Changing a nanobody against a bAvd family protein

Target sequence: MRDFRKYDVYHDAIEFAISIYKTTGSFPDAEKFNLVSQLQRAAVSISANVAEGAGRSTSKDFARFISQSLGSANECETLLVIASRLNLVADLELNHLIEDLQSIQKRLAGLRKTLLSSNTSNKYH

Starting nanobody sequence: EVQLVESGGGLVQPGGSLRLSCAASGRTFRTHRMGWFRQAPGKGRELVASIYSVSGYTYYPDSVEGRFTISRDNAKRMVYLQMNSLRAEDTAVYYCAAKGFGRDEGAYAYWGQGTQVTVSS

Folding the sequences together gives this model.
Amino acid sequence: MRDFRKYDVYHDAIEFAISIYKTTGSFPDAEKFNLVSQLQRAAVSISANVAEGAGRSTSKDFARFISQSLGSANECETLLVIASRLNLVADLELNHLIEDLQSIQKRLAGLRKTLLSSNTSNKYH
Amino acid sequence: EVQLVESGGGLVQPGGSLRLSCAASGRTFRTHRMGWFRQAPGKGRELVASIYSVSGYTYYPDSVEGRFTISRDNAKRMVYLQMNSLRAEDTAVYYCAAKGFGRDEGAYAYWGQGTQVTVSS
């Protein structure tokens, strides 16, 4: 059984989610129930999907949850771009968050590729 | 860029204590994770402690758990390793390291030059 706590990307995704909570803490109250809640939910989902997938019995099921985690990371990136264009996030802070997020996206994609390649030894595609 | 300088190494008796310091400098210091590694002669580098920059979450391998403590002072841009109950097997060069930014790795990209710790009676 896979221990989700041993994946560096799981812990990095938690650190990213905490950064999102800190960043959105300065957003106007008008965004509290819309942009803030959407950003925070998507950020938490990145790590949550890694943990849930690690509990699955097959590499293929795990890879499916890594795809959901990547989907949540892409949603976070989109919402951060929106926040930036609304002038809710300074350019320097946005660049740091995007760099962190893209590092997470790359590692999730690598993990998914590894999980899927273990099932191709005797079959095409 | 980030530059890391270790200090505090030295000779200590078994059972003794030592505190290592790591000064981080550079225009922008922002990392997900800082760590301490050690390398004994002829061996590979081994992580002995890490700390996450935002949450302060720490990790230790079993070999040092309960004896070593990593801590961080963000105002001073310092990371510390408190080493207690030292044993001869802890003798090594100790390195401060930081994970890099961006998507290229998840690996520690910035390294200090190391400080020698020798535990001997």
């Amino acid at each position: 059984m896979r221990d989700f706590r041993k994946y560096d990307v799981y812990h990095d995704a938690i650190e990213f989610a905490i950064s999102i909570y800190k960043t959105t803490g300065s957003f106007p109250d008008a965004e509290k129930f819309n942009l803030v809640s959407q950003l925070q939910r998507a950020a938490v989902s990145i790590s949550a999907n890694v943990a849930e997938g690690a509990g699955r019995s097959t590499s293929k099921d795990f890879a499916r949850f890594i795809s959901q985690s990547l989907g949540s990371a892409n949603e976070c990136e989109t919402l951060l771009v929106i926040a930036s264009r609304l002038n809710l996030v300074a350019d320097l802070e946005l660049n740091h968050l995007i760099e962190d997020l893209q590092s997470i996206q790359k590692r999730l994609a690598g993990l998914r590729k590894t999980l899927l390649s273990s099932n191709t030894s005797n079959k095409y595609h | 860029e980030v530059q890391l300088v270790e200090s505090g190494g030295g000779l200590v008796q078994p059972g003794g204590s030592l505190r290592l310091s790591c000064a981080a400098s550079g225009r922008t210091f922002r990392t997900h994770r800082m760590g301490w590694f050690r390398q004994a002669p002829g061996k590979g580098r081994e992580l002995v402690a890490s700390i996450y920059s935002v949450s302060g979450y720490t990790y230790y391998p079993d070999s040092v758990e309960g004896r070593f403590t990593i801590s961080r002072d963000n105002a001073k841009r310092m990371v510390y390793l408190q080493m207690n109950s030292l044993r001869a097997e802890d003798t090594a060069v100790y390195y401060c390291a930081a994970k890099g930014f961006g998507r290229d790795e998840g690996a520690y990209a910035y390294w200090g030059q190391g400080t020698q710790v020798t535990v001997s009676s």

The target was a diversity-generating retroelement protein of the bAvd family, from Bacteroidota, and this sequence may be just one domain of it. The site lay on helices, with one stretch running from Asp8 to Lys22 and another from His96 to Arg107, both rich in charged residues. Numbering is sequential along each chain and follows no antibody scheme.

At the start, the binder's CDR1 loop placed Arg30 against target His96 and His32 against target Asp100, while its Arg33 formed a salt bridge with target Asp8. In CDR2, Tyr52, Val54, Ser55 and Tyr57 gathered around target His11 and Glu15. In CDR3, Lys99 also paired with target Asp8, but sat near the like charge of target Arg107.

All structures were predicted, and all binding outcomes were computed from their interfaces, not measured. Each candidate was made from the parent, the best design up to that point, and compared with it.

The first candidate combined Arg30Ser and Tyr52Asn, and computed binding went down. In the parent, Arg30 had hydrogen-bonded to and rested against target His96. Tyr52 had lain across target His11 and Glu15 and hydrogen-bonded to Asp12. The variant could not be placed with confidence. Both replacements were smaller and may have fallen short of their partners, but their effects could not be separated.

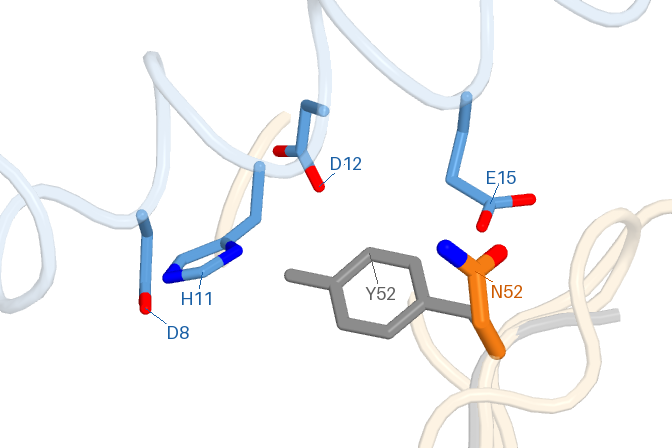
Tyr52Asn laid onto the parent's pose near target Asp8, His11, Asp12 and Glu15, with the old side chain gray, the new one orange and target residues blue. Dashes in these pictures mark polar contacts in a single prediction; a bond that most other predictions lack is treated as absent in the text.

Ser55Val with Tyr57Trp, both in CDR2, ranked worse in the prediction. Ser55 had bonded to target Glu15 through both backbone and side chain, and Tyr57 had leaned on target His11. No reliable pose emerged. Valine has no hydroxyl to offer a carboxylate, and tryptophan is bulkier than tyrosine, so either could have disturbed the fit.

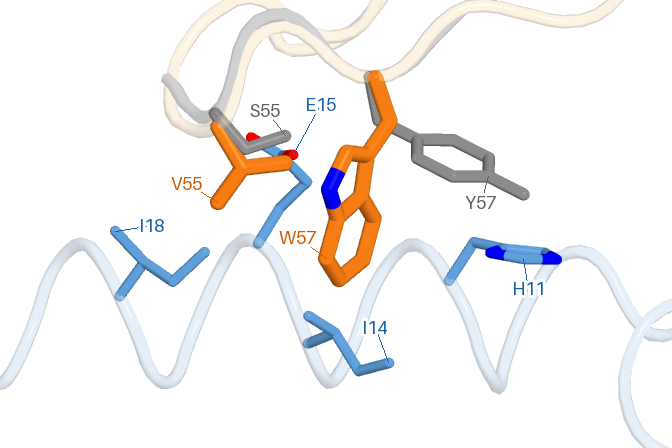
Tyr57Trp and Ser55Val laid onto the parent's pose, with target His11, Ile14, Glu15 and Ile18.

Tyr57Leu, made alone, came out behind in the prediction, and its position on the target was uncertain. Leucine is hydrophobic but lacks tyrosine's flat ring and hydroxyl. This suggested that the contact with target His11 needed more than a greasy side chain.

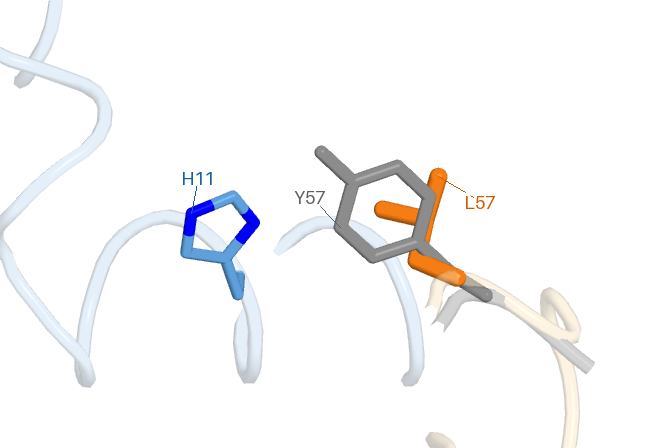
Tyr57Leu beside target His11.

With His32Arg and Ser53Arg, predicted binding was improved. His32 had rested on target Asp100, whereas Arg32 lay against target Asp12 and formed a salt bridge with it, despite coming near target Arg107. Ser53 had only grazed target Glu15, while Arg53 made a backbone hydrogen bond to it, and binder Val54 now pressed on that glutamate too. Added positive charge plausibly suited this acidic patch, although neither arginine could take the credit alone. This became the parent.

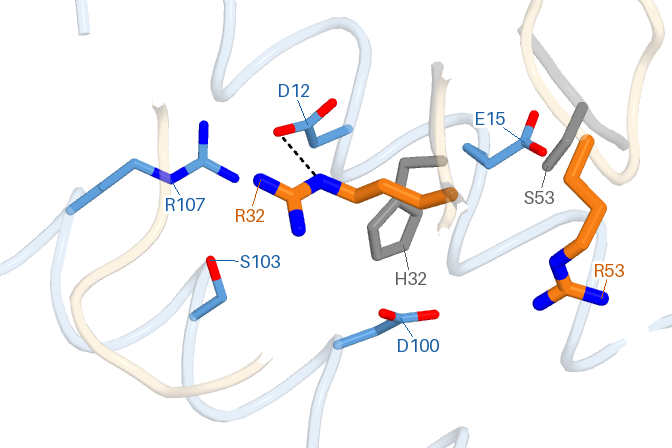
His32Arg and Ser53Arg with target Asp12, Glu15, Asp100, Ser103 and Arg107.

The next candidate carried Val54Ile, Thr58Ala, Gly106Asp and Ala107Gly, and it ranked better in the prediction. Like the valine, Ile54 sat against target Glu15 and Lys22. It also reached Ser19, keeping the backbone hydrogen bond to Glu15 but losing the one to Lys22. Binder positions 58, 106 and 107 made no lasting contact afterwards, and only Gly106 had brushed the target before, at Arg107. The larger isoleucine may have covered the helix more fully, but it was not tested alone. All four changes were carried forward.

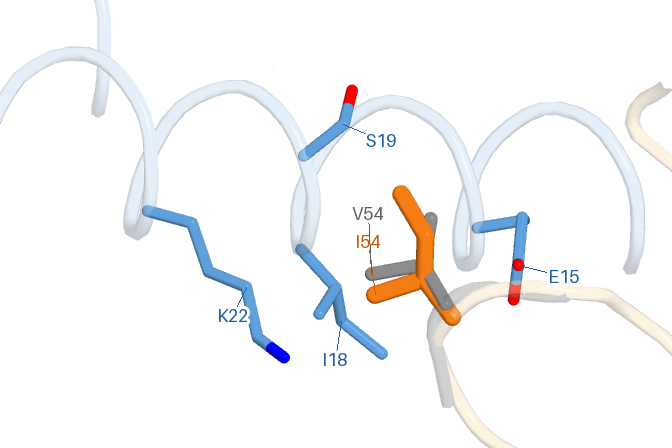
Val54Ile with target Glu15, Ile18, Ser19 and Lys22.

Tyr52Asn returned alongside Phe101Leu in CDR3, and computed binding dropped sharply. Tyr52 had been spanning target His11, Asp12 and Glu15, with its hydrogen bond to Asp12, and Phe101 had lain against target Glu99. The prediction gave no trustworthy complex. A second setback involving Asn52 cast suspicion on the loss of that ring, though another change again accompanied it.

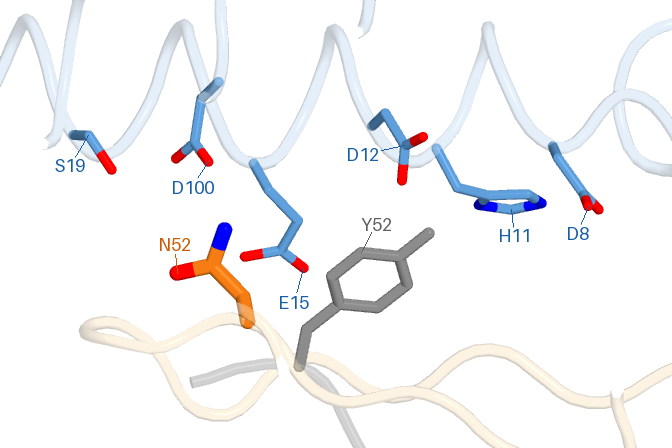
Tyr52Asn with target Asp8, His11, Asp12, Glu15, Ser19 and Asp100.

Tyr57Ile on its own ranked far worse in the prediction and left the binder without a dependable pose. As with leucine, a branched aliphatic side chain had replaced the ring against target His11. The two single changes together implied that this modest-looking contact depended on tyrosine's shape or polarity.

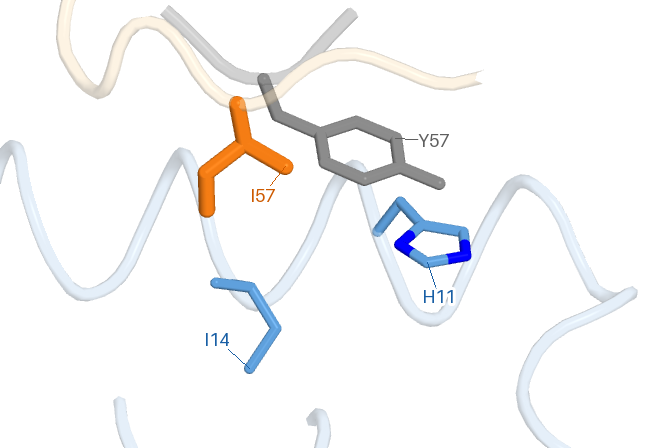
Tyr57Ile with target His11 and Ile14.

Computed binding went up with Thr31Ala in CDR1. Neither threonine nor alanine held a contact with the target, and the differences appeared in CDR3. Binder Gly102 gained a backbone-to-backbone hydrogen bond with target Glu99, and binder Glu105 settled against target Ser103 and hydrogen-bonded to it. The effect was presumably indirect, perhaps a shift in how the loops sat. Ala31 was kept.

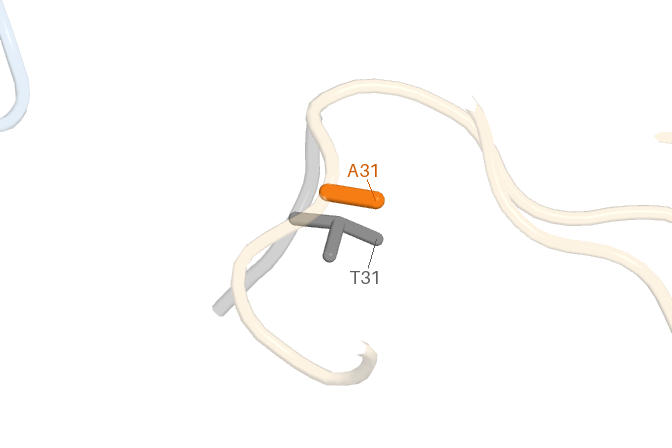
Thr31Ala, with no target residue near enough to be drawn.

For Arg27Phe with Gly107Phe, predicted binding was reduced. Arg27 in CDR1 had formed a salt bridge with target Glu99, which phenylalanine could not replace. Gly107 had skimmed target Arg107, and Phe107 found no regular partner. Elsewhere, binder Ile54 gained contact with target Ile18, and binder Asp106 paired with target Arg107. However, binder Tyr52 let go of target Asp12, and binder Arg53 lost its backbone bond to target Glu15. Those losses apparently outweighed the gains.

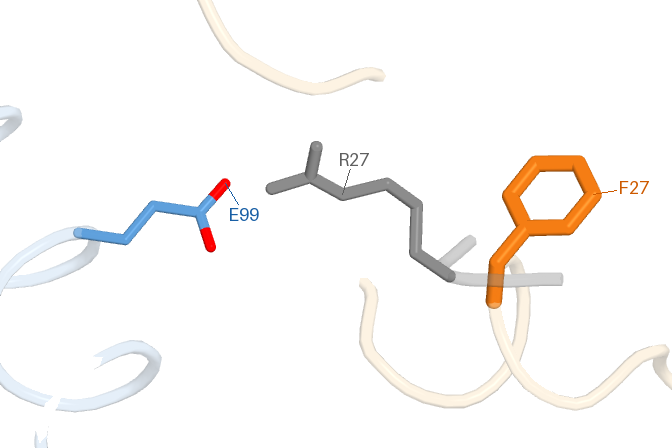
Arg27Phe beside target Glu99.

A candidate with Arg53Asp, Ile54Phe, Ser55Arg and Phe101Leu came out far behind in the prediction. Binder residues 53 to 55 had all made backbone hydrogen bonds to target Glu15, and Arg53 had also paired with target Asp100, while Phe101 only brushed target Glu99. No convincing pose was found. Aspartate brought negative charge to an acidic surface, and the larger residues at 54 and 55 may have crowded the helix, but no single cause could be isolated.

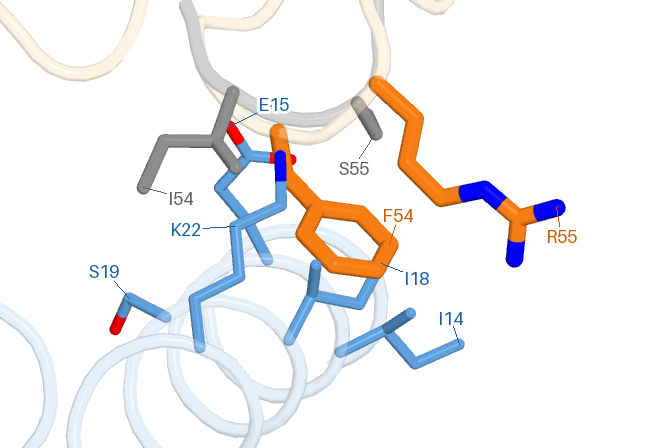
Ile54Phe and Ser55Arg laid onto the parent's pose, with target Ile14, Glu15, Ile18, Ser19 and Lys22.

Gly107Ser alone sent computed binding down steeply. The glycine had scarcely met target Arg107, and serine made no stable contact. As in the Phe107 candidate, binder Ile54 reached target Ile18 and binder Asp106 paired with target Arg107, while binder Tyr52 lost its hold on target Asp12. Binder Arg30 also lost its hydrogen bond to target His96. Local contacts did not explain so large a fall. Glycine may have allowed a useful CDR3 shape in this parent, although earlier designs had carried alanine there.

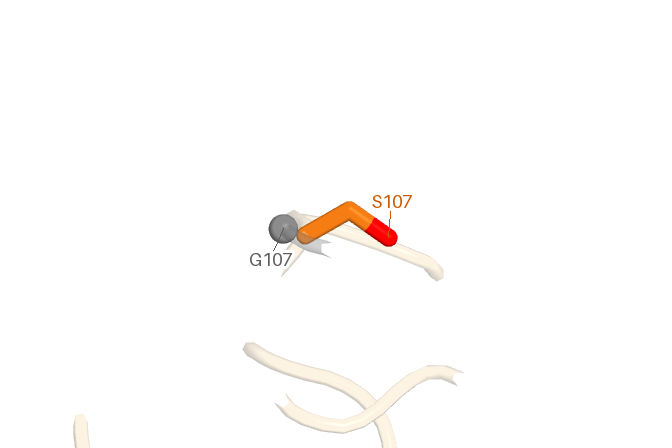
Gly107Ser, with the old binder laid onto the new pose and no target residue near enough to be drawn.

Thr28Pro with Lys99His came out ahead in the prediction. Binder position 28 stayed clear of the target before and after. In this parent, Lys99 no longer showed its salt bridge to target Asp8 but still sat near target Arg107, which His99 touched only lightly. A mostly neutral histidine may have eased the repulsion, and proline may have stiffened CDR1. The pair was carried forward with their contributions unresolved.

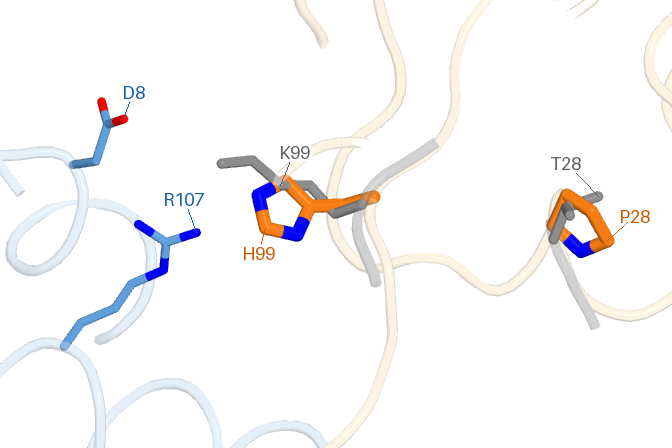
Lys99His and Thr28Pro with target Asp8 and Arg107.

Predicted binding was greatly reduced by Tyr52Asp with Arg53Met, and the complex could not be modelled with confidence. Tyr52 had covered target His11, Asp12 and Glu15, and Arg53 had bonded to Glu15 through its backbone. Losing the ring, adding an acid among acids and removing a positive charge could each have contributed.

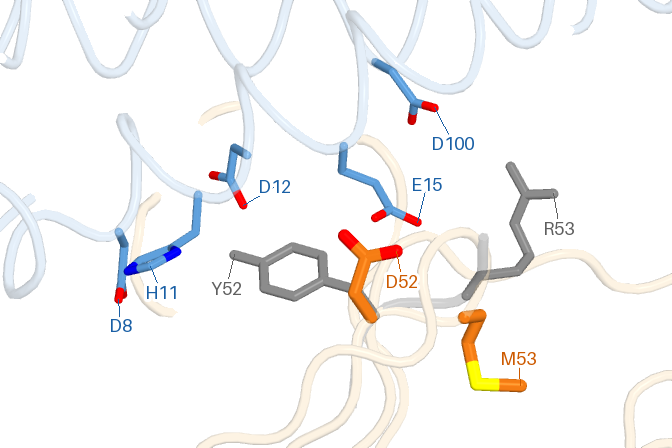
Tyr52Asp and Arg53Met laid onto the parent's pose, with target Asp8, His11, Asp12, Glu15 and Asp100.

Arg32Lys, Ser55Thr, Tyr57Arg and Phe101Tyr together ranked far worse in the prediction, with no settled pose. Arg32 had linked the two stretches of the site, pairing with target Asp12 and hydrogen-bonding to target Ser103. Ser55 had held target Glu15, Tyr57 had met His11, and Phe101 had grazed Glu99. Three of the changes were conservative, though lysine lacks arginine's broad hydrogen-bonding head. Given the earlier single changes, losing Tyr57 might have been enough.

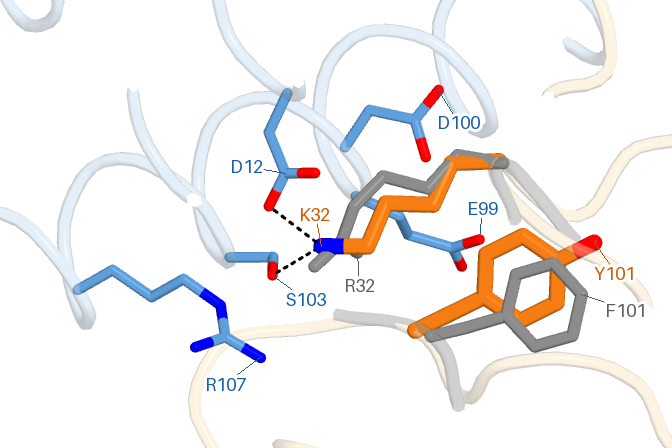
Arg32Lys and Phe101Tyr with target Asp12, Glu99, Asp100, Ser103 and Arg107.

With Arg33Phe and Tyr57Gln, computed binding fell a long way. Arg33 had supplied the salt bridge to target Asp8, and Tyr57 the contact with target His11. The variant's placement was unreliable. Phenylalanine cannot pair with an acid and glutamine has no ring, so both were plausible causes.

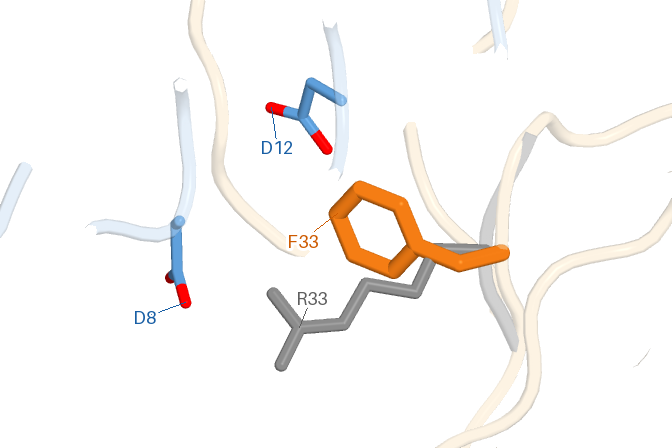
Arg33Phe laid onto the parent's pose, with target Asp8 and Asp12.

The best design overall was the candidate that added Thr28Pro and Lys99His. It also retained Thr31Ala, His32Arg, Ser53Arg, Val54Ile, Thr58Ala, Gly106Asp and Ala107Gly. It ranked far better than the start in predicted binding, and its modelled interface was confident.

Final nanobody sequence: EVQLVESGGGLVQPGGSLRLSCAASGRPFRARRMGWFRQAPGKGRELVASIYRISGYAYYPDSVEGRFTISRDNAKRMVYLQMNSLRAEDTAVYYCAAHGFGRDEDGYAYWGQGTQVTVSS

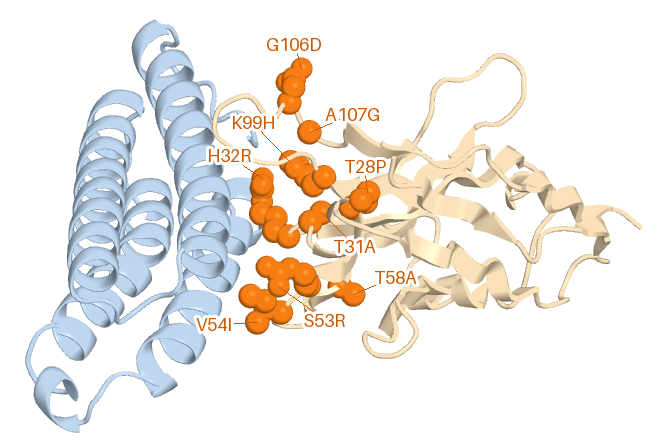
The whole final complex, with the target pale blue, the binder pale orange and side chains that differ from the start as orange spheres.

Taken together, the predictions favored binder arginines facing the target's acids: Arg27 at Glu99, Arg32 at Asp12 and Arg33 at Asp8, with Arg30 on His96. In CDR2, they favored Tyr52 across target His11, Asp12 and Glu15, and Tyr57 against His11. Between these tyrosines, Arg53, a branched hydrophobic Ile54 and a small, polar Ser55 held target Glu15 through their backbones. In CDR3, binder Arg103 lay against target Gln102, while binder Glu105 engaged target Ser103, Lys106 and Arg107, so an acid suited that basic end of the site.

The predictions argued most directly against an aliphatic residue at binder position 57 and serine at 107. Less directly, because other changes came with them, they disfavored small polar residues at 52, acids facing the acidic patch, added bulk at 55 and a lysine near target Arg107. They also favored a small alanine at binder position 31, even though it made no steady contact with the target.